# A nanobody against the helical face of an anti-sigma factor antagonist

The surface covered by this nanobody was a largely helical patch, with short adjoining loops, on an anti-sigma factor antagonist from Desulfovibrionaceae. All the complexes were modeled, so structures and binding outcomes alike are predictions, not measurements.

Target sequence: MELIVTTTGPVTVLKIDGRLDSGSSKELEDKVMGVVTGGATKVVMDFGGVDYINSSGLRVLLMAFQHLKRGGGMLHLCDIKDYMREVFEISGYNELFPIFPDQAQAVAGFKG

Starting nanobody: EVQLVESGGGLVQAGGSLRLSCVASGIISSLDLPAWYRQPPGNERDWVATILDDFTRYADSVKGRFTVSRDNAKNTLYLQMNSLEPEDTATYYCWDLMPDIWGQGTLVTVSS

Predicted starting complex, target first:
């Protein structure tokens, strides 16, 4: 798994490439929690390079969502491929996260 | 290989309760991201509830009446169904994300 962190104004963007399994999800967790505990409140995760996720990967998303929401921020997702979309829909988490087609729209989805 | 086996279905009067179980088994088996679905007669399979750690999600139609839980030591997913209504009549299925597998189903019939 590769992870690229960039900043667009007040928004932190995490671009993820590879699989989100038990091994790689720990690396994602460490980076995401570092970003949110470091003060980021508007976070976008771009899944354009992700073709697999299990409960370990989903756990990271839920932890980030919960932490950001407690601090008055929000997690936006974008570029979700068909498999990932099906996972969210069949698991019932499809409405928990604001999901956008691409980074530009996910960033624009923050109104501040 | 992994198998999911549901049990606990049956005939119950409106206002009654049932507890469904779904046991995961196999050589290297554990529940990953389990969920309950139900298929009413002549209809499509609808999502009911999902659990990941302390994060639980429910379909609006069952909120406040159904409770999903799991026992990791027994590799078992539960669905406590209270205040049952005739509209809850369905075959209830257990699903788990990895390896994307469904159980055989258990029939719940709620009579008026």
């Amino acid at each position: 798994m590769e992870l690229i962190v960039t900043t667009t104004g007040p928004v932190t963007v995490l671009k993820i490439d590879g699989r989100l399994d038990s091994g790689s999800s720990k690396e994602l967790e460490d980076k995401v929690m570092g970003v949110v505990t470091g003060g980021a409140t508007k976070v976008v995760m771009d899944f354009g390079g992700v073709d697999y996720i299990n409960s370990s990967g989903l756990r990271v998303l839920l932890m980030a969502f919960q932490h950001l929401k407690r601090g008055g921020g929000m997690l936006h997702l974008c570029d979700i491929k068909d498999y990932m979309r099906e996972v969210f829909e069949i698991s019932g988490y499809n409405e928990l996260f604001p999901i956008f087609p691409d980074q530009a729209q996910a960033v624009a989805g923050f109104k501040g | 290989e992994v198998q999911l086996v549901e049990s606990g279905g049956g005939l119950v009067q409106a206002g009654g309760s049932l507890r469904l179980s779904c046991v995961a088994s196999g050589i290297i088996s554990s529940l990953d991201l389990p969920a309950w679905y139900r298929q009413p007669p002549g209809n499509e399979r609808d999502w009911v509830a999902t659990i990941l750690d302390d994060f639980t999600r429910y379909a609006d139609s069952v909120k406040g009446r159904f409770t999903v839980s799991r026992d990791n030591a027994k590799n078992t997913l539960y669905l406590q169904m209270n205040s049952l209504e005739p509209e809850d009549t369905a075959t209830y299925y257990c699903w788990d994300l990895m390896p994307d597998i469904w159980g055989q189903g258990t029939l719940v019939t709620v009579s008026s």

Numbering is sequential along each chain, without antibody conventions. Residues belong to the binder unless identified as the target's.

## CDR2 and CDR3

The first design put leucine in place of Phe55 and asparagine in place of Arg57, both in CDR2, and tyrosine in place of Trp95 in CDR3. The starting nanobody had no reliable placement, so their contacts were unknown. Modeling suggested that the binder lost affinity. The variant had no dependable pose either, leaving nothing to explain the loss.

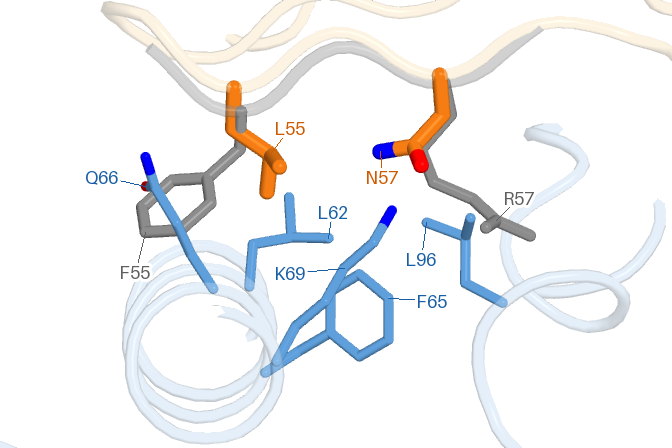
Leucine in place of Phe55 and asparagine in place of Arg57 near target Leu62, Gln66 and Leu96, with the old binder overlaid on the new pose (old side chains gray, new orange, target blue). Only one of the repeated predictions is pictured each time, with dashes for its possible hydrogen bonds; a bond that most other predictions lack is treated as absent in the text.

Again from the start, phenylalanine went in place of Arg57 and tyrosine in place of Leu97 in CDR3. Predicted binding was weaker. With neither complex well defined, the cause was unclear.

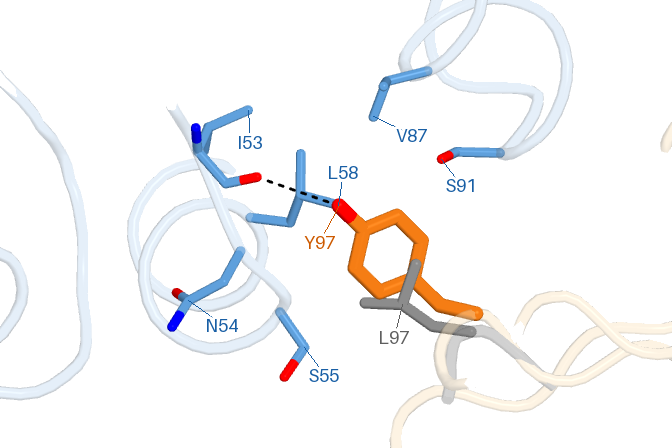
Tyrosine in place of Leu97 near target Asn54, Ser55 and Leu58, with the old binder overlaid on the new pose.

Phenylalanine in place of Arg57 was then paired with asparagine in place of Asp100 in CDR3. The model put affinity higher than before, making this the best design so far. A defined pose emerged, with Phe57 against target Leu96 and Asn100 making no lasting contact. An aromatic ring plausibly suited that leucine better than a charge did, but phenylalanine had also appeared in the previous design and could not take sole credit.

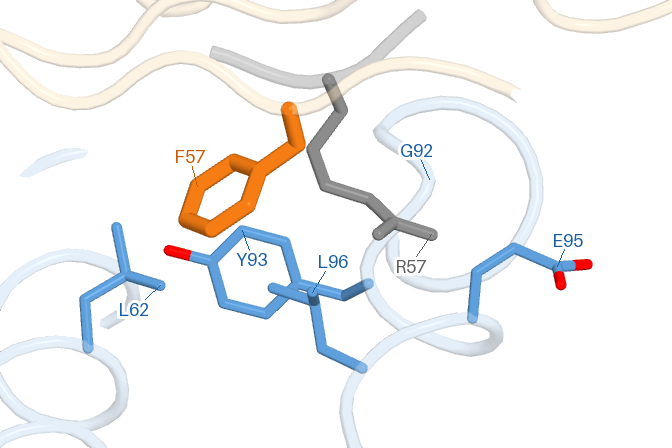
Phenylalanine in place of Arg57, with target Gly92, Tyr93 and Leu96.

## CDR1 and CDR2 around target Arg59 and Leu62

Asp53 in CDR2 now formed a salt bridge with target Arg59, and Phe55 lay against target Leu62 and Gln66. With glycine in place of Asp53 and leucine in place of Phe55, the binder was expected to bind far worse. The pose became uncertain, perhaps because a charge pair and a broad ring disappeared together.

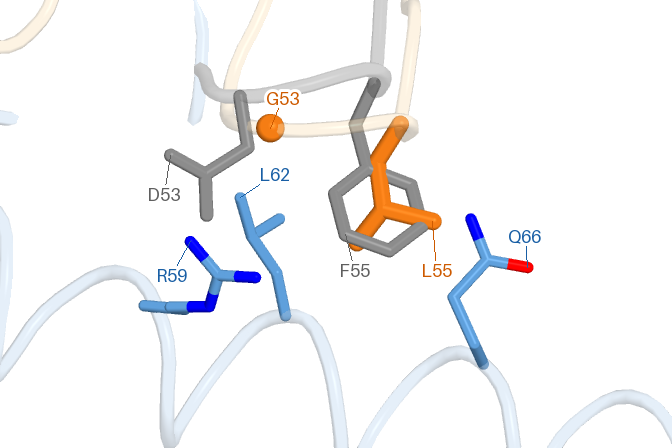
Leucine in place of Phe55 and glycine in place of Asp53, with target Arg59, Leu62 and Gln66.

Next came aspartate in place of Leu33 in CDR1, with valine in place of Thr50 and isoleucine in place of Leu52 in CDR2. Leu33 had grazed target Ser55, Leu58 and Ser91, Thr50 had hydrogen-bonded to the backbone of target Ser91, and Leu52 had rested on target Leu58, Arg59 and Leu62. Modeling suggested a large loss of affinity, and no clear pose remained. Valine lacks threonine's hydroxyl, though the new charge or the altered branching could also have mattered.

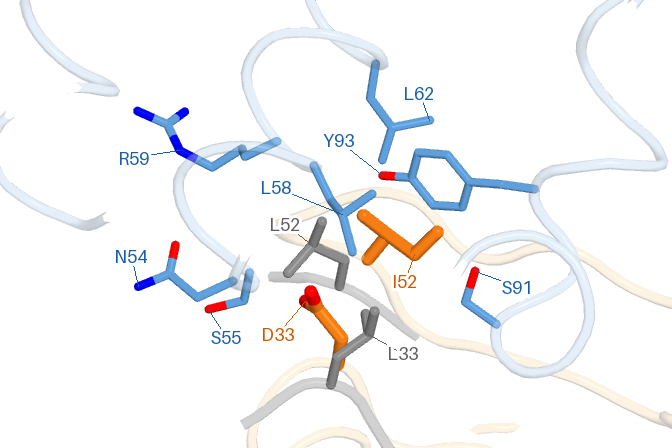
Isoleucine in place of Leu52 and aspartate in place of Leu33, overlaid on the earlier pose near target Leu58, Arg59 and Leu62.

Another design put arginine in place of Leu33, serine in place of Thr50 and methionine in place of Phe55, whose contacts were as just described. Against the best design so far, computed binding was far weaker, with no trustworthy pose. Serine kept a hydroxyl, so that group alone evidently could not preserve the interface through these changes.

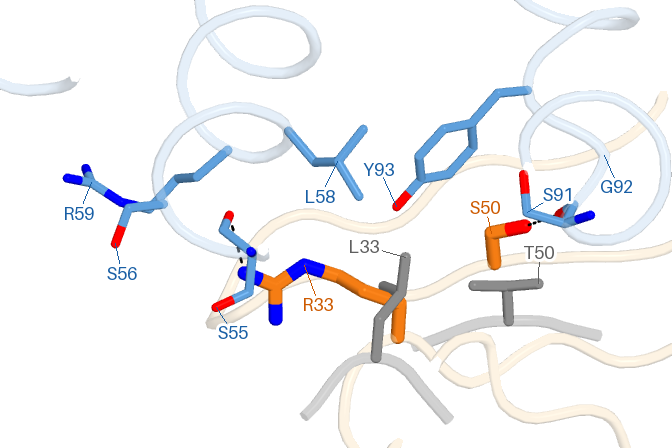
Arginine in place of Leu33 and serine in place of Thr50, with target Ser55, Leu58 and Ser91.

Threonine in place of Leu52 changed only the residue resting on target Leu58, Arg59 and Leu62. The model left affinity far lower than before and could not settle on a placement. A short, polar side chain probably failed to cover the two leucines and the arginine's aliphatic stem.

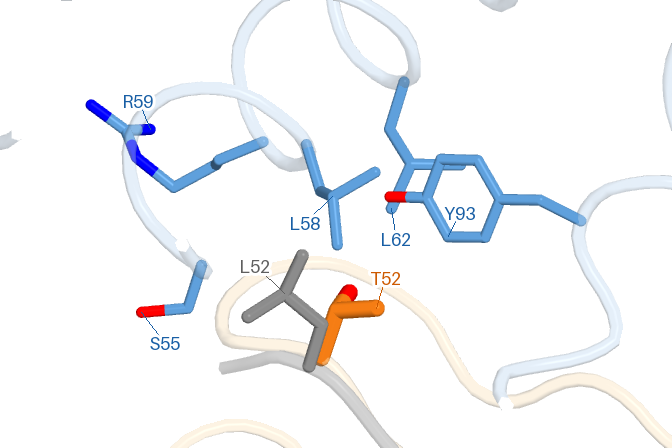
Threonine in place of Leu52, overlaid on the earlier pose near target Leu58, Arg59 and Leu62.

## The rim of the interface

In CDR1, serine went in place of Ile28 and alanine in place of Pro34, while aspartate went in place of Met98 in CDR3. Only Met98 had touched the target, brushing its Tyr52. The binder was predicted to bind better, and all three substitutions were carried forward.

None of the new residues made steady contact. Elsewhere, Leu97 gained contact with target Ser55 and framework Trp102 with target Ile90, while Asp32 lost a hydrogen bond to target Ser55. The benefit may have been indirect, through repositioned loops.

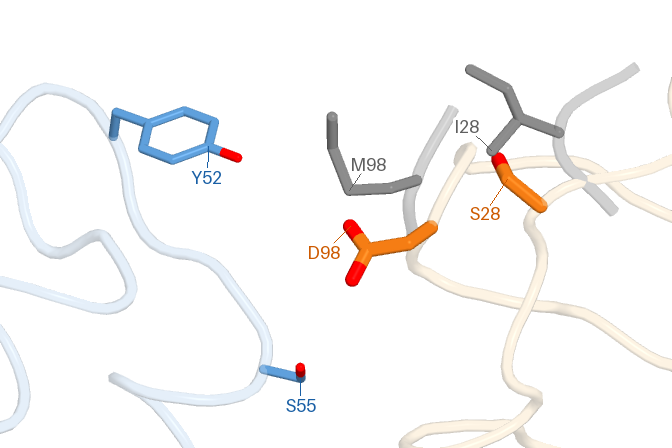
Aspartate in place of Met98 and serine in place of Ile28, with target Tyr52 and Ser55.

## The CDR2 turn and neighboring CDR3

The next design put proline in place of Leu52, glutamate in place of Asp53 and tryptophan in place of Phe57. Leu52 had contacted target Arg59 and Leu62, Asp53 had held the salt bridge, and Phe57 had covered target Gly92, Tyr93 and Leu96. Modeling suggested that affinity fell. Trp57 kept those contacts and added a hydrogen bond to the backbone of target Gly92, but Pro52 retained only target Leu62 and Glu53 hardly reached target Arg59. Keeping the negative charge had not kept the salt bridge.

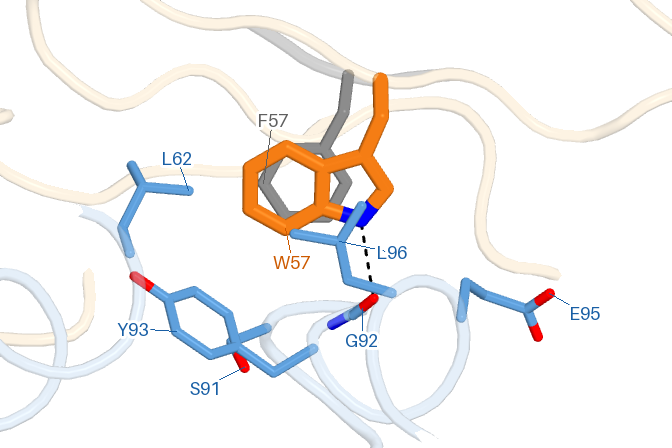
Tryptophan in place of Phe57, with target Gly92, Tyr93 and Leu96.

Asparagine in place of Phe55, the ring on target Leu62 and Gln66, came with leucine in place of Asp98, which had no steady partner. Predicted binding was far weaker and the pose unreliable. A small amide probably covered the target's leucine poorly, though Leu98 may have contributed.

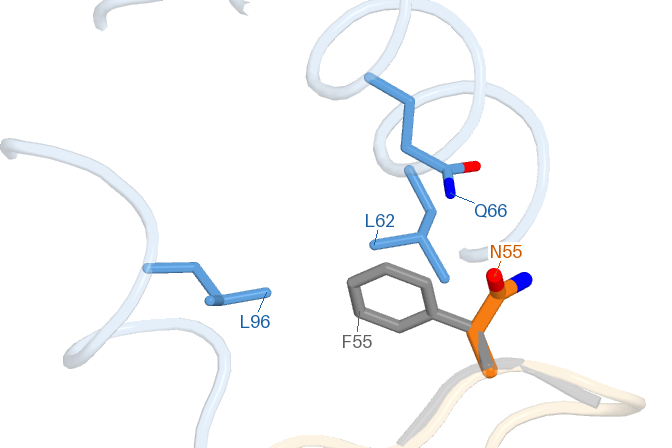
Asparagine in place of Phe55, overlaid on the earlier pose near target Leu62, Gln66 and Leu96.

Leucine in place of Asp53 altered only the partner of target Arg59. The model put affinity lower than before. Leu53 still lay against the arginine, but the salt bridge was gone and Leu97 slipped away from target Asn54 and Ser55. Nonpolar contact apparently could not replace the charge pair.

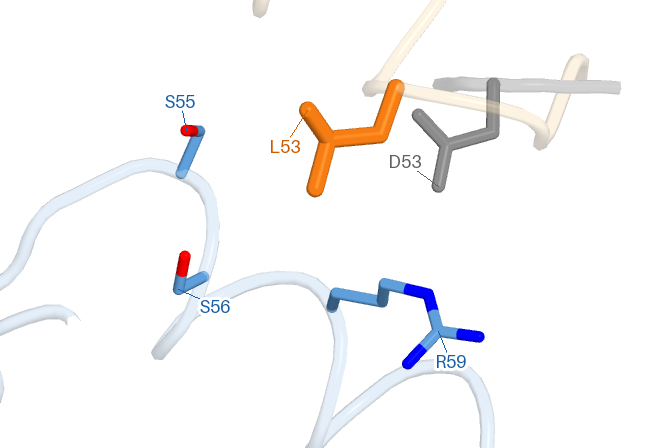
Leucine in place of Asp53, with target Ser55, Ser56 and Arg59.

In CDR3, isoleucine went in place of Trp95, tyrosine in place of Leu97 and serine in place of Asp98. Trp95 had lain on target Ile90 and Ser91, Leu97 on target Asn54 and Ser55, and Asp98 on nothing consistently. The binder was expected to bind far worse and had no convincing placement. Losing the broad indole was one plausible cause among the three.

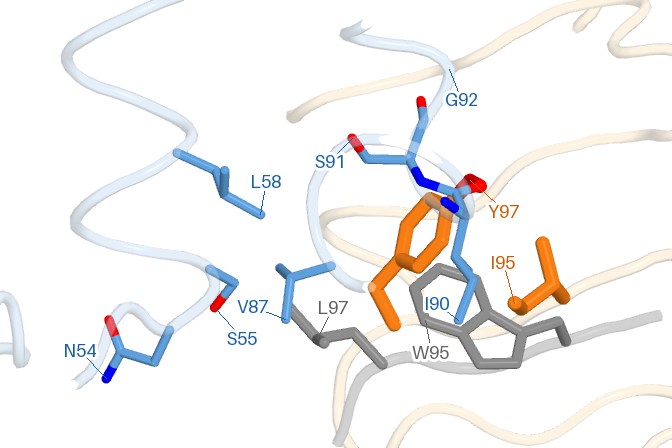
Tyrosine in place of Leu97 and isoleucine in place of Trp95, with target Ser55, Ile90 and Ser91.

Glutamine in place of Asp53 and asparagine in place of Phe55 again changed the partners of target Arg59, Leu62 and Gln66. Modeling suggested a steep drop in affinity. Gln53 hydrogen-bonded to target Arg59, and Asn55 kept target Leu62 but lost target Gln66. Neutral amides seemed poor stand-ins for a charge and a ring.

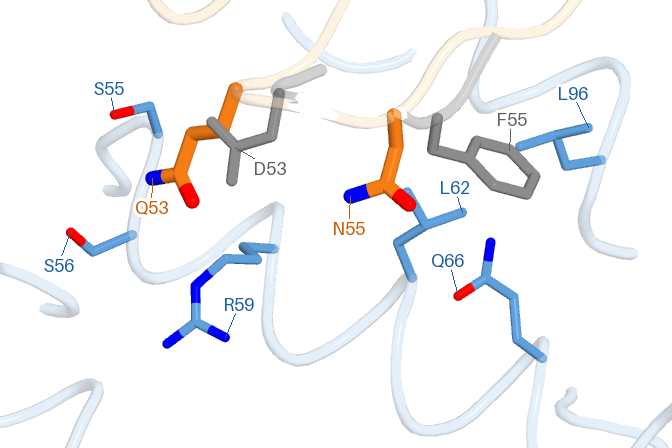
Asparagine in place of Phe55 and glutamine in place of Asp53, with target Arg59, Leu62 and Gln66.

Glycine in place of the salt-bridging Asp53 was next combined with tyrosine in place of Phe57, the ring over target Gly92, Tyr93 and Leu96. Computed binding was weaker than for the best design so far. Tyr57 added contact with target Leu62 and a hydrogen bond to the backbone of target Ser91, while Gly53 made no stable contact. The missing salt bridge may have outweighed those gains.

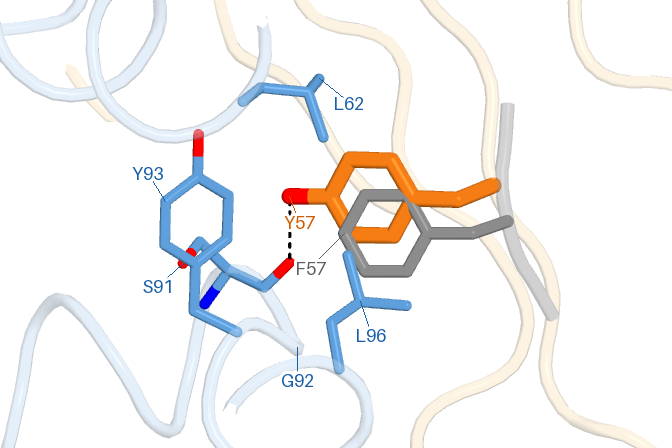
Tyrosine in place of Phe57, with target Leu62, Ser91 and Tyr93.

The same three CDR2 contact points then changed together, with glutamine in place of Asp53, tyrosine in place of Phe55 and methionine in place of Phe57. The model left affinity lower than before. Gln53 touched target Arg59 without a salt bridge, Tyr55 traded target Gln66 for target Leu96, and Met57 lost target Gly92. New hydrogen bonds from Asp98 to target Ser55 apparently did not compensate.

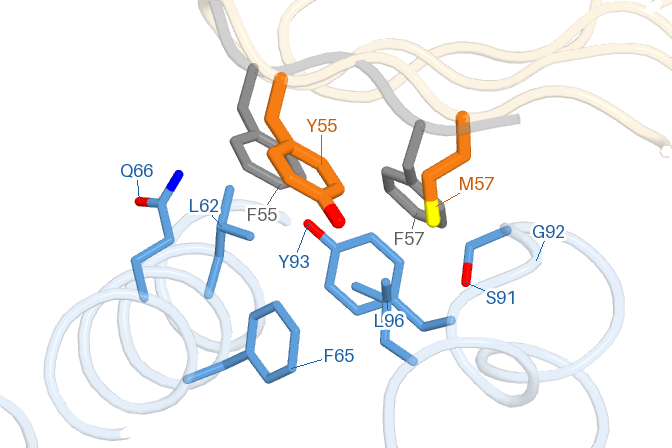
Methionine in place of Phe57 and tyrosine in place of Phe55, with target Leu62, Tyr93 and Leu96.

## Around target Leu58 and Ser91

Leu97 had rested on target Asn54 and Ser55. With phenylalanine in place of Leu97, the binder was predicted to bind better, giving a new best design so far. The ring kept both contacts and reached target Leu58 and Val87, while Phe55 gained target Met63 and Leu33 eased off target Leu58. The larger side chain probably filled nonpolar space more completely. Tyrosine here had appeared only alongside other substitutions, so its hydroxyl could not be judged.

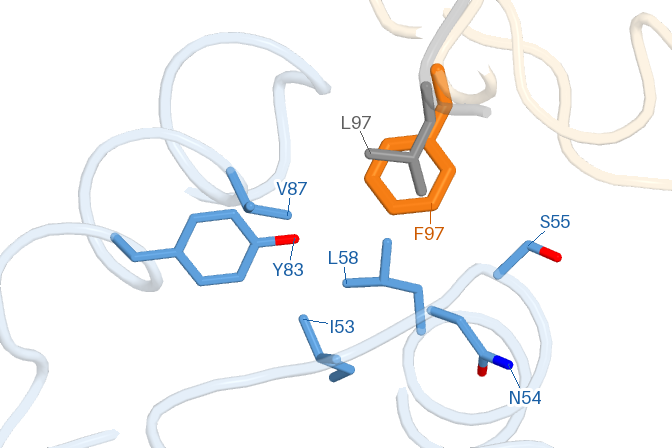
Phenylalanine in place of Leu97, with target Asn54, Ser55, Leu58 and Val87.

Lysine in place of Thr50 changed the residue hydrogen-bonded to the backbone of target Ser91. Modeling suggested that affinity dropped sharply, and the pose became uncertain. A long, charged side chain probably could not fit where threonine had approached the target's main chain.

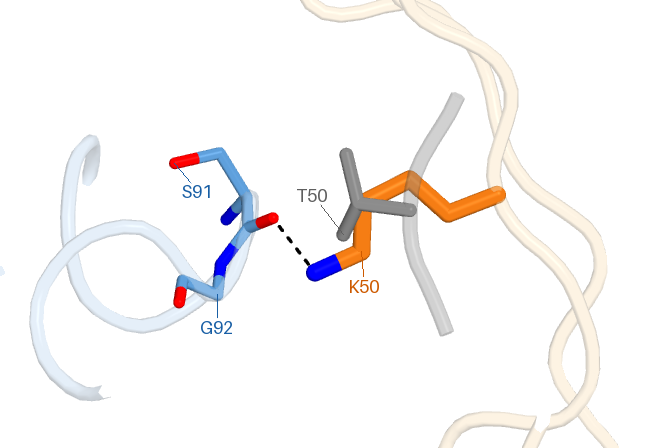
Lysine in place of Thr50, with target Ser91 and Gly92.

Tryptophan in place of Leu33 came with serine in place of Asp53 and leucine in place of Phe55. Leu33 had skimmed target Ser55 and Leu58, Asp53 had paired with target Arg59, and Phe55 had spanned target Arg59, Leu62, Met63 and Gln66. Predicted binding was far weaker, with no credible pose. This echoed the earlier joint loss of Asp53 and Phe55, though crowding by tryptophan was also possible.

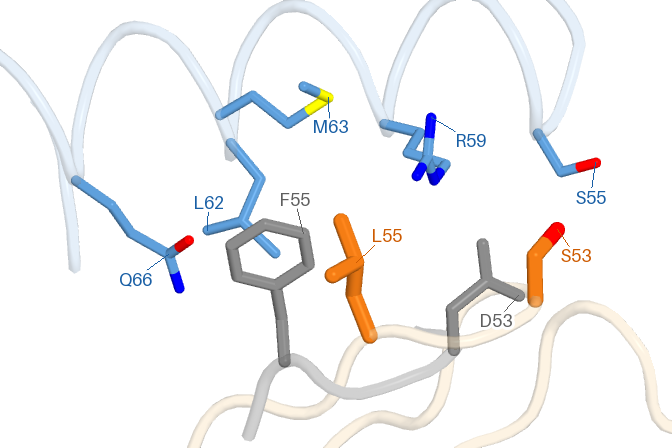
Leucine in place of Phe55 and serine in place of Asp53, with target Arg59, Leu62, Met63 and Gln66.

## What this surface wants

The best design overall carried Ser28, Ala34, Phe57, Phe97, Asp98 and Asn100. Its predicted binding was far better than the start's, although its modeled interface was only moderately certain.

Final nanobody: EVQLVESGGGLVQAGGSLRLSCVASGISSSLDLAAWYRQPPGNERDWVATILDDFTFYADSVKGRFTVSRDNAKNTLYLQMNSLEPEDTATYYCWDFDPNIWGQGTLVTVSS

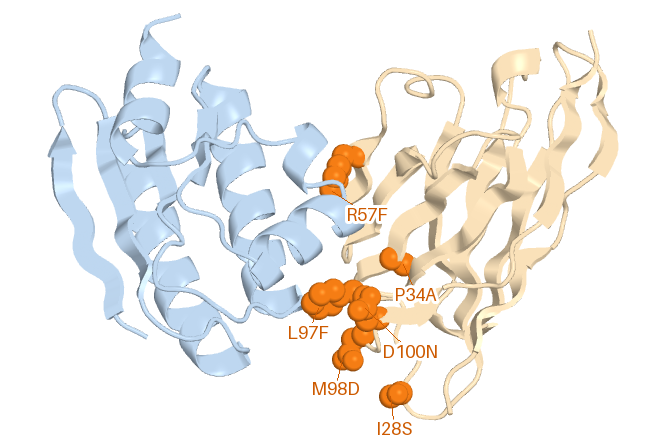
The final complex, with the target pale blue, the binder pale orange and side chains that differ from the start as orange spheres.

The predictions favored hydrophobic coverage combined with a few well-placed polar groups. Single substitutions gave the clearest evidence: leucine at 52 against target Leu58, Arg59 and Leu62, aspartate at 53 opposite target Arg59, and phenylalanine at 97 reaching target Leu58 and Val87. Compact Thr50, bonded to the backbone of target Ser91, was strongly preferred to lysine.

Support for aromatic rings at 55, 57 and 95 came only from combined substitutions. Phe55 and Phe57 shared target Leu62, with Phe57 also covering target Tyr93 and Leu96, and Trp95 sat on target Ile90. Framework Tyr37 and Trp102 joined it there, Tyr37 hydrogen-bonding to the backbone of target Glu89 and Ile90, while Trp47 met target Gly92 and Glu95. Those framework positions were never varied.

The predictions argued against giving up the salt bridge at 53, putting small polar side chains at 52 or 55, and placing a long, charged residue at 50.